Researcher: The target is a kinesin light chain from an unclassified Pseudogymnoascus.

Target sequence: MANLAATWSQQGRYNKAEQLELQVLDLQKSVLGEKHPDTILAMANLAATYFVQQRYNEAEKLGVDVLSLYQEVLGDKHPDTISAREILMATYKKLGRYDEAKKLESQS

Starting minibinder: MLTRKERFERLKAEALAFIDEQVAKMSPEQRERFERKGYRLFEERTNRIFESGREFSPEALLARANIEVAIFAADD

Co-folded model of the target and the binder:
């Protein structure tokens, strides 16, 4: 248990977060397919990582795909779809694209 | 040997520890909002995964924790 907690340490995880998340995403696409919920979750996690790093253009590009896939696979009311919508709305606001953010809000 | 429930609770506890570390880095306003409802939303969403009978992994629970943190970091 102590070793698992150390593996998840804040410093170690963030220093490698993007690189590891890209590797996980590539593997999941090849093993599970692009529309598998776990693959979409890996994409959503990467978009969240980009957002926290203030890389809003990268977060937006991935977030659009994530939201579209979750809507198709899980539907608009699923908690994962709602979370993806919220991050994308926040991303648009950080980019100054307030009309896009408002459009997403009205569609929820 | 851990049951499915015991394994889930341990993984959830580890994800919550990650959230605690991130919340400590938030602004006072973001921290207050997270403490008021962010923990509850994370628990509700992850408990629903357990109750559904779906598979769960350390990576999936941590991904949801990271996503929840990002949502609250985005608020003013």
């Amino acid at each position: 248990m102590a070793n698992l907690a150390a593996t998840w340490s804040q410093q170690g995880r963030y220093n490698k977060a993007e690189q590891l998340e890209l590797q996980v995403l590539d593997l999941q696409k090849s093993v599970l397919g692009e529309k598998h919920p776990d693959t979409i979750l890996a994409m959503a996690n990467l978009a969240a990582t980009y957002f926290v790093q203030q890389r809003y253009n990268e977060a937006e590009k991935l977030g659009v795909d994530v939201l579209s896939l979750y809507q198709e696979v899980l539907g608009d009311k699923h908690p994962d779809t709602i979370s993806a919508r919220e991050i994308l709305m926040a991303t648009y606001k950080k980019l100054g694209r307030y009309d896009e953010a408002k459009k997403l809000e009205s569609q929820s | 040997m851990l049951t499915r429930k015991e394994r889930f609770e341990r993984l959830k506890a580890e994800a919550l520890a990650f959230i605690d570390e991130q919340v400590a880095k938030m602004s006072p306003e973001q921290r207050e909002r997270f403490e008021r409802k962010g923990y509850r939303l994370f628990e509700e969403r992850t408990n629903r995964i357990f109750e559904s009978g779906r598979e769960f992994s350390p990576e999936a629970l941590l991904a949801r924790a990271n996503i929840e943190v990002a949502i609250f970091a985005a608020d003013d």

Modeller: Every structure and effect on binding described here is computed rather than measured.

Researcher: What does A60→S/A70→D do to the binder?

Modeller: A60 grazes target L41, and A70 rests against target A48. The design is predicted to bind far worse, with no reliable pose. Burying aspartate's charge may be costly, though the two changes aren't tested separately.

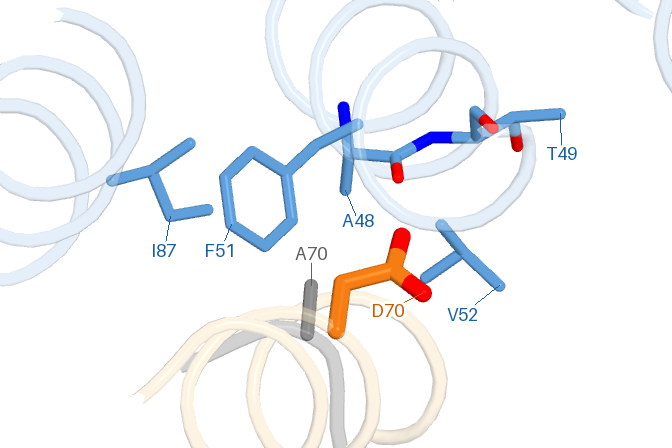
A70→D laid onto the earlier pose near target A48, T49 and F51, with the old side chain gray, the new orange and target residues blue. These views use one predicted model apiece and draw its polar contacts as dashes; the discussion ignores those that don't recur across predictions.

Researcher: And L62→H/A73→L?

Modeller: L62 lies against target W8, while A73 has no lasting contact. This is a predicted gain and becomes the running best. The pose shifts, H62 only brushes target E21, and binder R45 loses its hydrogen bond to target S83. L73 reaches target V52, a hydrophobic pairing that may explain the gain.

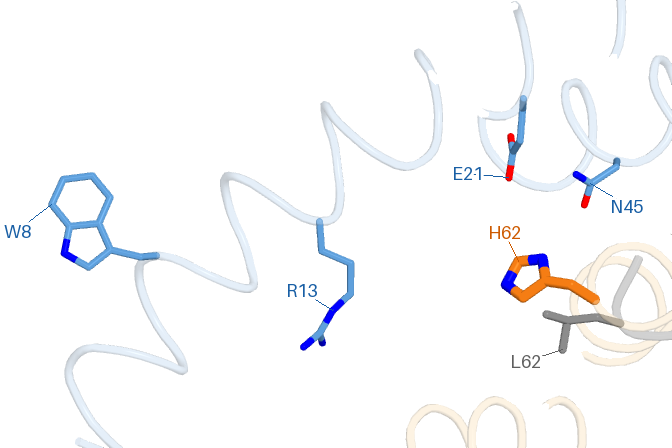
L62→H with target W8, R13, E21 and N45.

Researcher: What about R64→Q?

Modeller: R64 leans on target L41 and forms a salt bridge with target D80. Glutamine is predicted to bind worse, so R64 stays. The pose moves, and Q64 hardly reaches L41. Losing the charge pair may contribute.

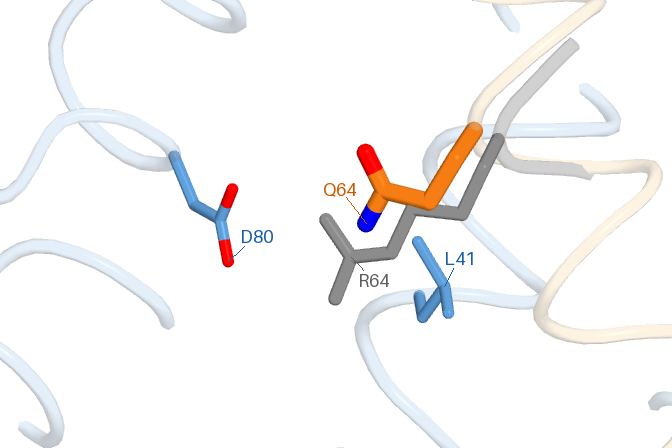
R64→Q with target L41 and D80.

Researcher: How does E68→R fare?

Modeller: E68 has no steady partner on the target. The change brings a predicted gain and joins the running best. R68 has no steady partner either, but binder R45 gains a salt bridge to target D80. Positive charge may suit this acidic neighbourhood indirectly.

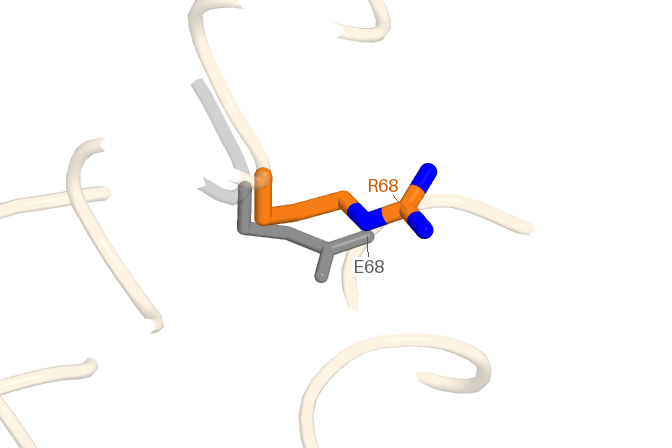
E68→R, with no target residue close enough to draw.

Researcher: And N66→P?

Modeller: N66 hydrogen-bonds to target T49 and to both the side chain and backbone of target N45. The predicted loss is large, and no dependable pose emerges. Proline cannot make those bonds and probably distorts the binder's fourth helix.

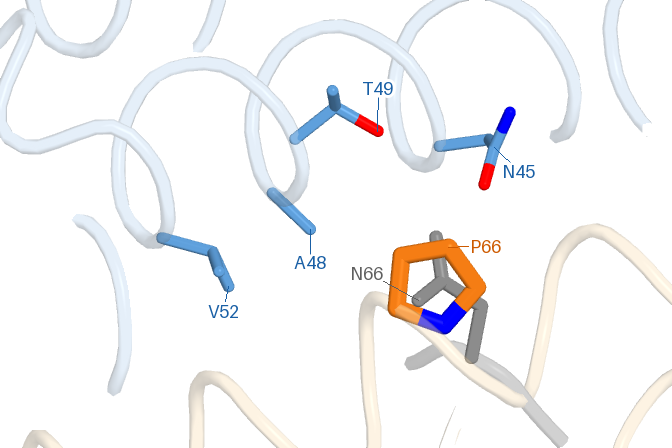
N66→P with target N45, A48, T49 and V52.

Researcher: What about N66→G/A70→K/A74→L?

Modeller: N66 makes those hydrogen bonds, A70 touches target A48 and I87, and A74 touches target F51. The design is predicted to bind worse. In a shifted pose, G66 loses contact, while K70 bonds to target N45, T49 and E21, and L74 reaches target V52 and K94. Lysine may partly replace the asparagine, but binder L73 loses its hold on V52.

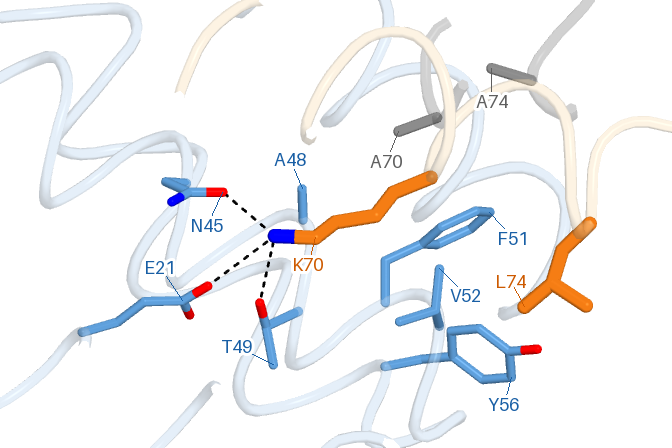
A70→K/A74→L with target E21, N45, A48, T49, F51, V52 and Y56.

Researcher: And A63→M?

Modeller: A63 sits against target L41 and N45. Methionine gives a predicted loss. It adds contact with target A42, but binder N66 loses its bond to the target backbone and L73 leaves target V52. The bulk probably pushes the helix out of position.

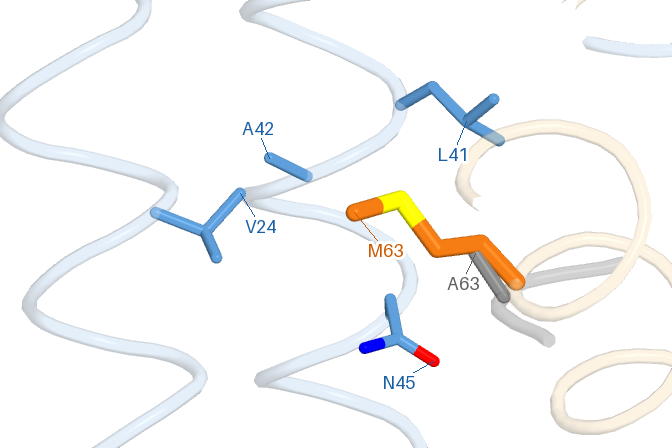
A63→M with target V24, L41, A42 and N45.

Researcher: What happens with H62→Q/N66→Y/I67→V?

Modeller: H62 skims target N45, N66 bonds to target N45 and T49, and I67 nestles against target A44 and N45. This design is predicted to bind much worse and finds no convincing pose. Tyrosine may be too big for the asparagine's place, though no change can be singled out.

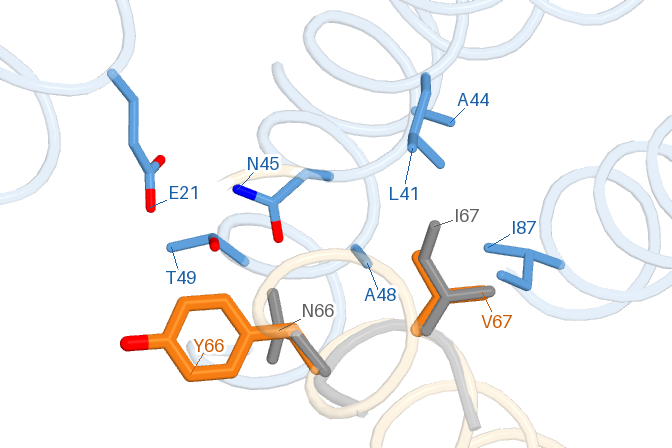
N66→Y/I67→V laid onto the earlier pose near target A44, N45, A48 and T49.

Researcher: And L73→R?

Modeller: L73 covers target V52. Arginine is predicted to bind worse. It scarcely meets V52, and binder N66 loses its bond to the target backbone. This spot seems to favor a hydrophobic side chain.

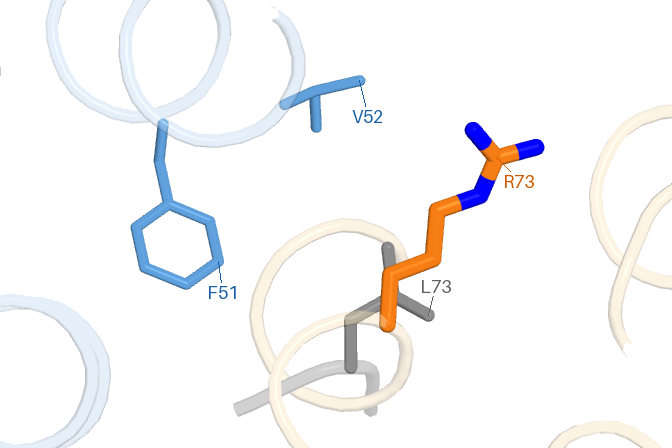
L73→R with target F51 and V52.

Researcher: What about D75→K?

Modeller: D75, in the binder's end loop, lies near the like-charged target E86. The result is a predicted gain, kept in the running best. K75 lies against E86 and forms a salt bridge, likely turning repulsion into attraction.

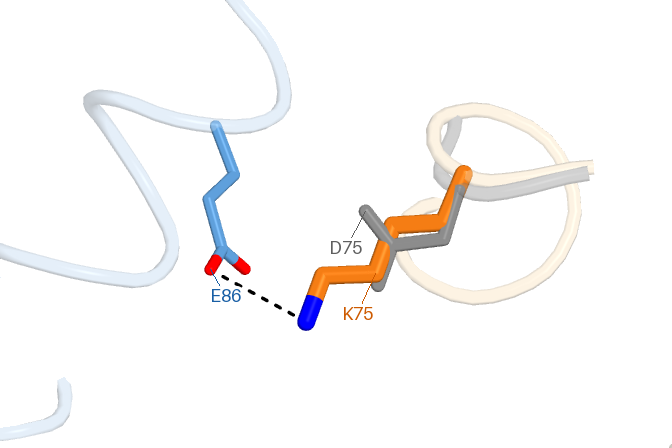
D75→K with target E86.

Researcher: And I67→Q/I71→Y?

Modeller: I67 touches target A44 and N45, and I71 touches target S83 and I87. Together they give a large predicted loss. The pose shifts, Q67 makes only glancing contacts, and Y71 meets target S83 and E86 but not I87. More polar side chains probably fit this largely nonpolar patch poorly.

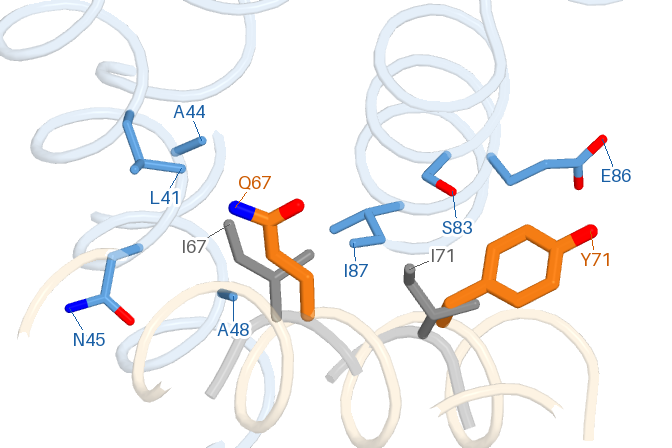
I67→Q/I71→Y with target L41, A44, N45, A48, S83, E86 and I87.

Researcher: How about R45→Y/I67→V?

Modeller: Binder R45, on the third helix, pairs with target D80, and I67 touches target A44 and N45. The design is predicted to bind far worse. Y45 contacts target P79 and S83 and hydrogen-bonds to D80, but V67 keeps only A44. The pose moves, loosening binder L73 and K75. Either the lost charge or the shorter side chain could be responsible.

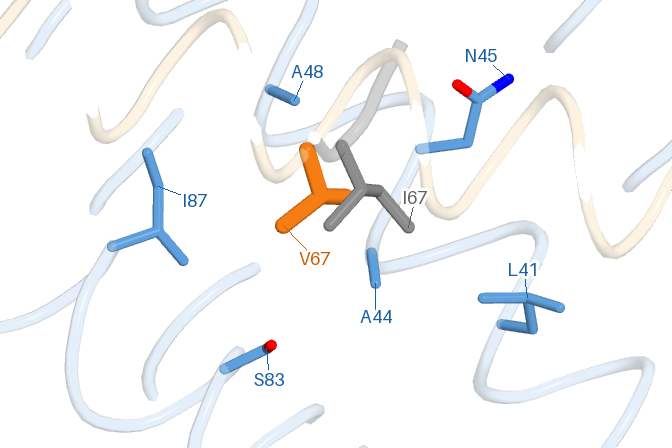
I67→V with target L41, A44, N45, A48, S83 and I87.

Researcher: And S57→T?

Modeller: S57 sits in a loop with no lasting target contact. Predicted binding is essentially unchanged, and the running best stands. T57 makes no steady contact either, so its extra methyl probably matters little.

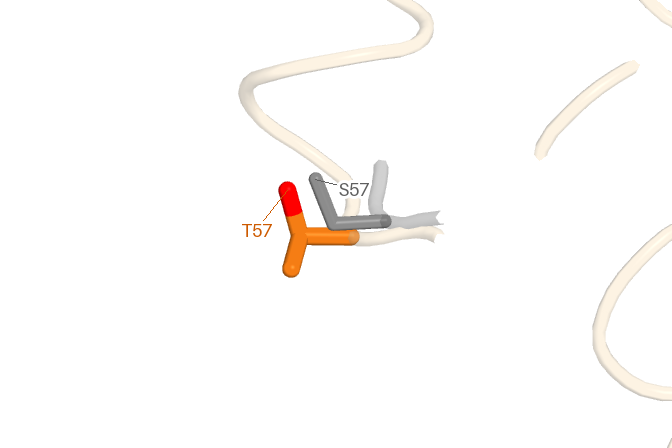
S57→T, with no target residue close enough to draw.

Researcher: What about R64→M/I71→L?

Modeller: R64 engages target L41 and D80, and I71 target S83 and I87. Binding is predicted to stay about level, and neither change is kept. L71 preserves both contacts, while M64 has none. The salt bridge thus looks dispensable here, and may not by itself explain the earlier loss with glutamine.

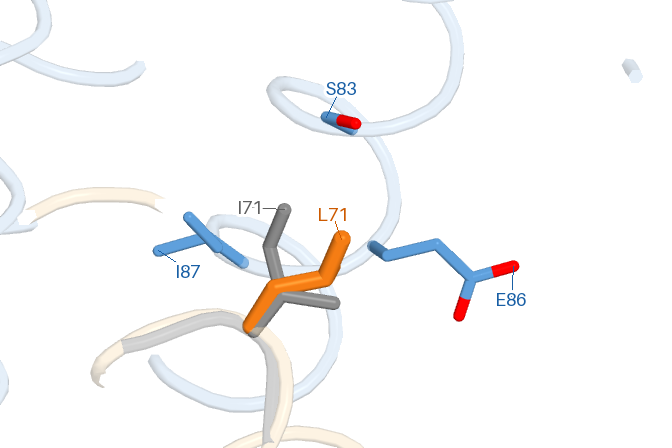
I71→L with target S83, E86 and I87.

Researcher: And F18→V/A74→V?

Modeller: F18, on the first helix, just grazes target A6, while A74 meets target F51. The predicted loss is large. V18 has no steady contact, V74 adds target I87 and A90, and binder K75 no longer lies against target E86. These contacts don't explain so large a drop; shrinking F18 might weaken the binder's own fold.

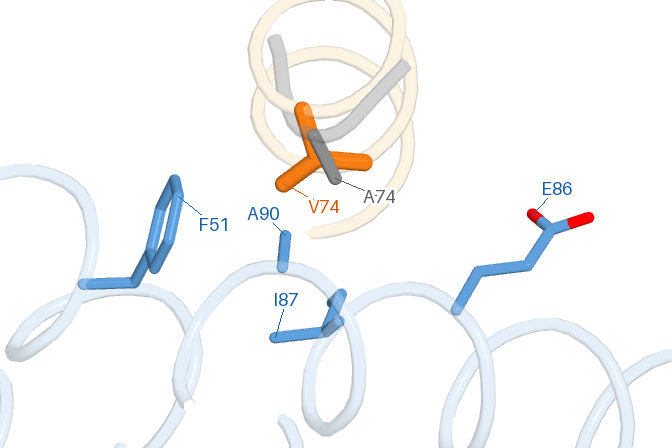
A74→V with target F51, E86, I87 and A90.

Researcher: What does N66→S/K75→R do?

Modeller: N66 bonds to target N45 and T49, and K75 pairs with target E86. This design is predicted to bind much worse. R75 keeps the salt bridge, though not the close packing. S66 bonds to N45 but misses its backbone and T49, so serine's short reach is the likelier cause.

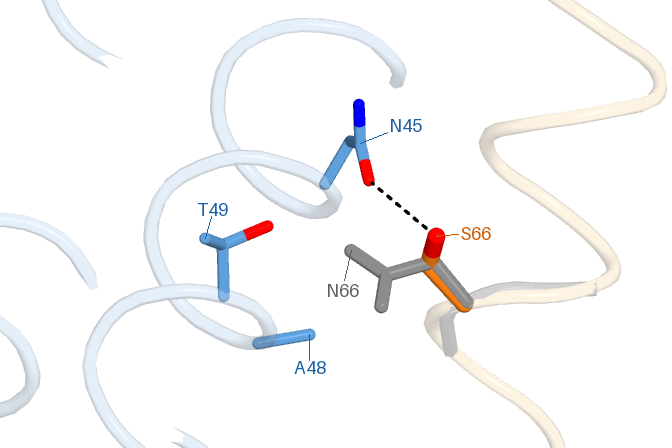
N66→S with target N45, A48 and T49.

Researcher: And I49→V/P58→A/K75→P?

Modeller: I49 and P58 have no steady target contact, while K75 pairs with target E86. The design is predicted to bind better and becomes the running best. The pose shifts: V49 meets target P79, A58 stays free, and P75's backbone hydrogen-bonds to target K93. Binder R45 trades target D80 for P79, I82 and S83. Closer seating of the third helix may help, but the three changes share the credit.

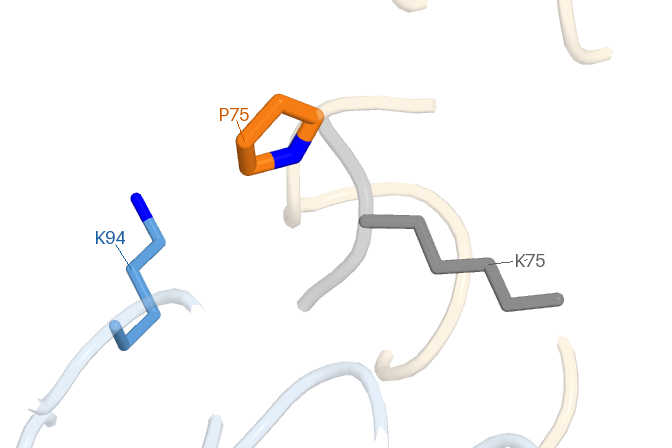
K75→P near target K94, with the old binder laid onto the new pose.

Researcher: Which design is best overall?

Modeller: That one, predicted to bind far better than the start. It carries I49→V, P58→A, L62→H, E68→R, A73→L and, by way of lysine, D75→P.

Final sequence: MLTRKERFERLKAEALAFIDEQVAKMSPEQRERFERKGYRLFEERTNRVFESGREFSAEALHARANIRVAIFLAPD

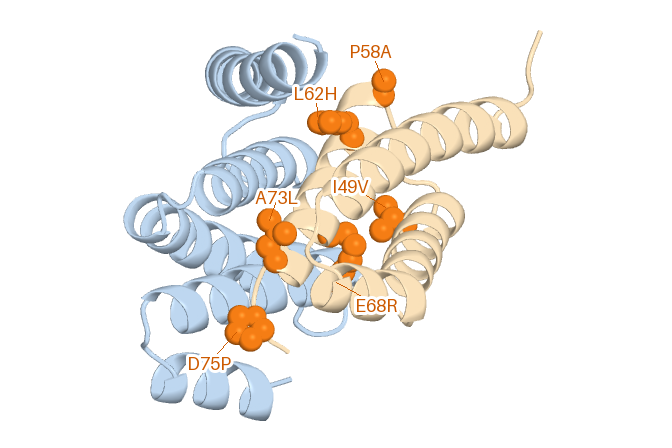
The final complex, with the target pale blue, the binder pale orange and side chains that differ from the start as orange spheres.

Researcher: What does this target want from a binder?

Modeller: The predictions favor a closely fitted fourth helix. Binder N66 bonds to target N45 and T49, and every design replacing it fares worse. Around it, they favor small alanines at 63 and 70, isoleucine at 67 against target A44, N45 and A48, isoleucine or perhaps leucine at 71 against target I87, and leucine at 73 against target V52.

Nearby, they favor positive charge. In the final model, binder R45 and R68 pair with target E86, R64 with target D80, and R54 with target D38 and D80, though individual bridges can be expendable. The third helix covers target P79, and the end loop's backbone bonds to target K93.

The predictions argue against bulk at 63, arginine at 73 and acidic residues at 68 or 75. Less certainly, since these come with other changes, they disfavor charge at 70 and a shorter or polar residue at 67.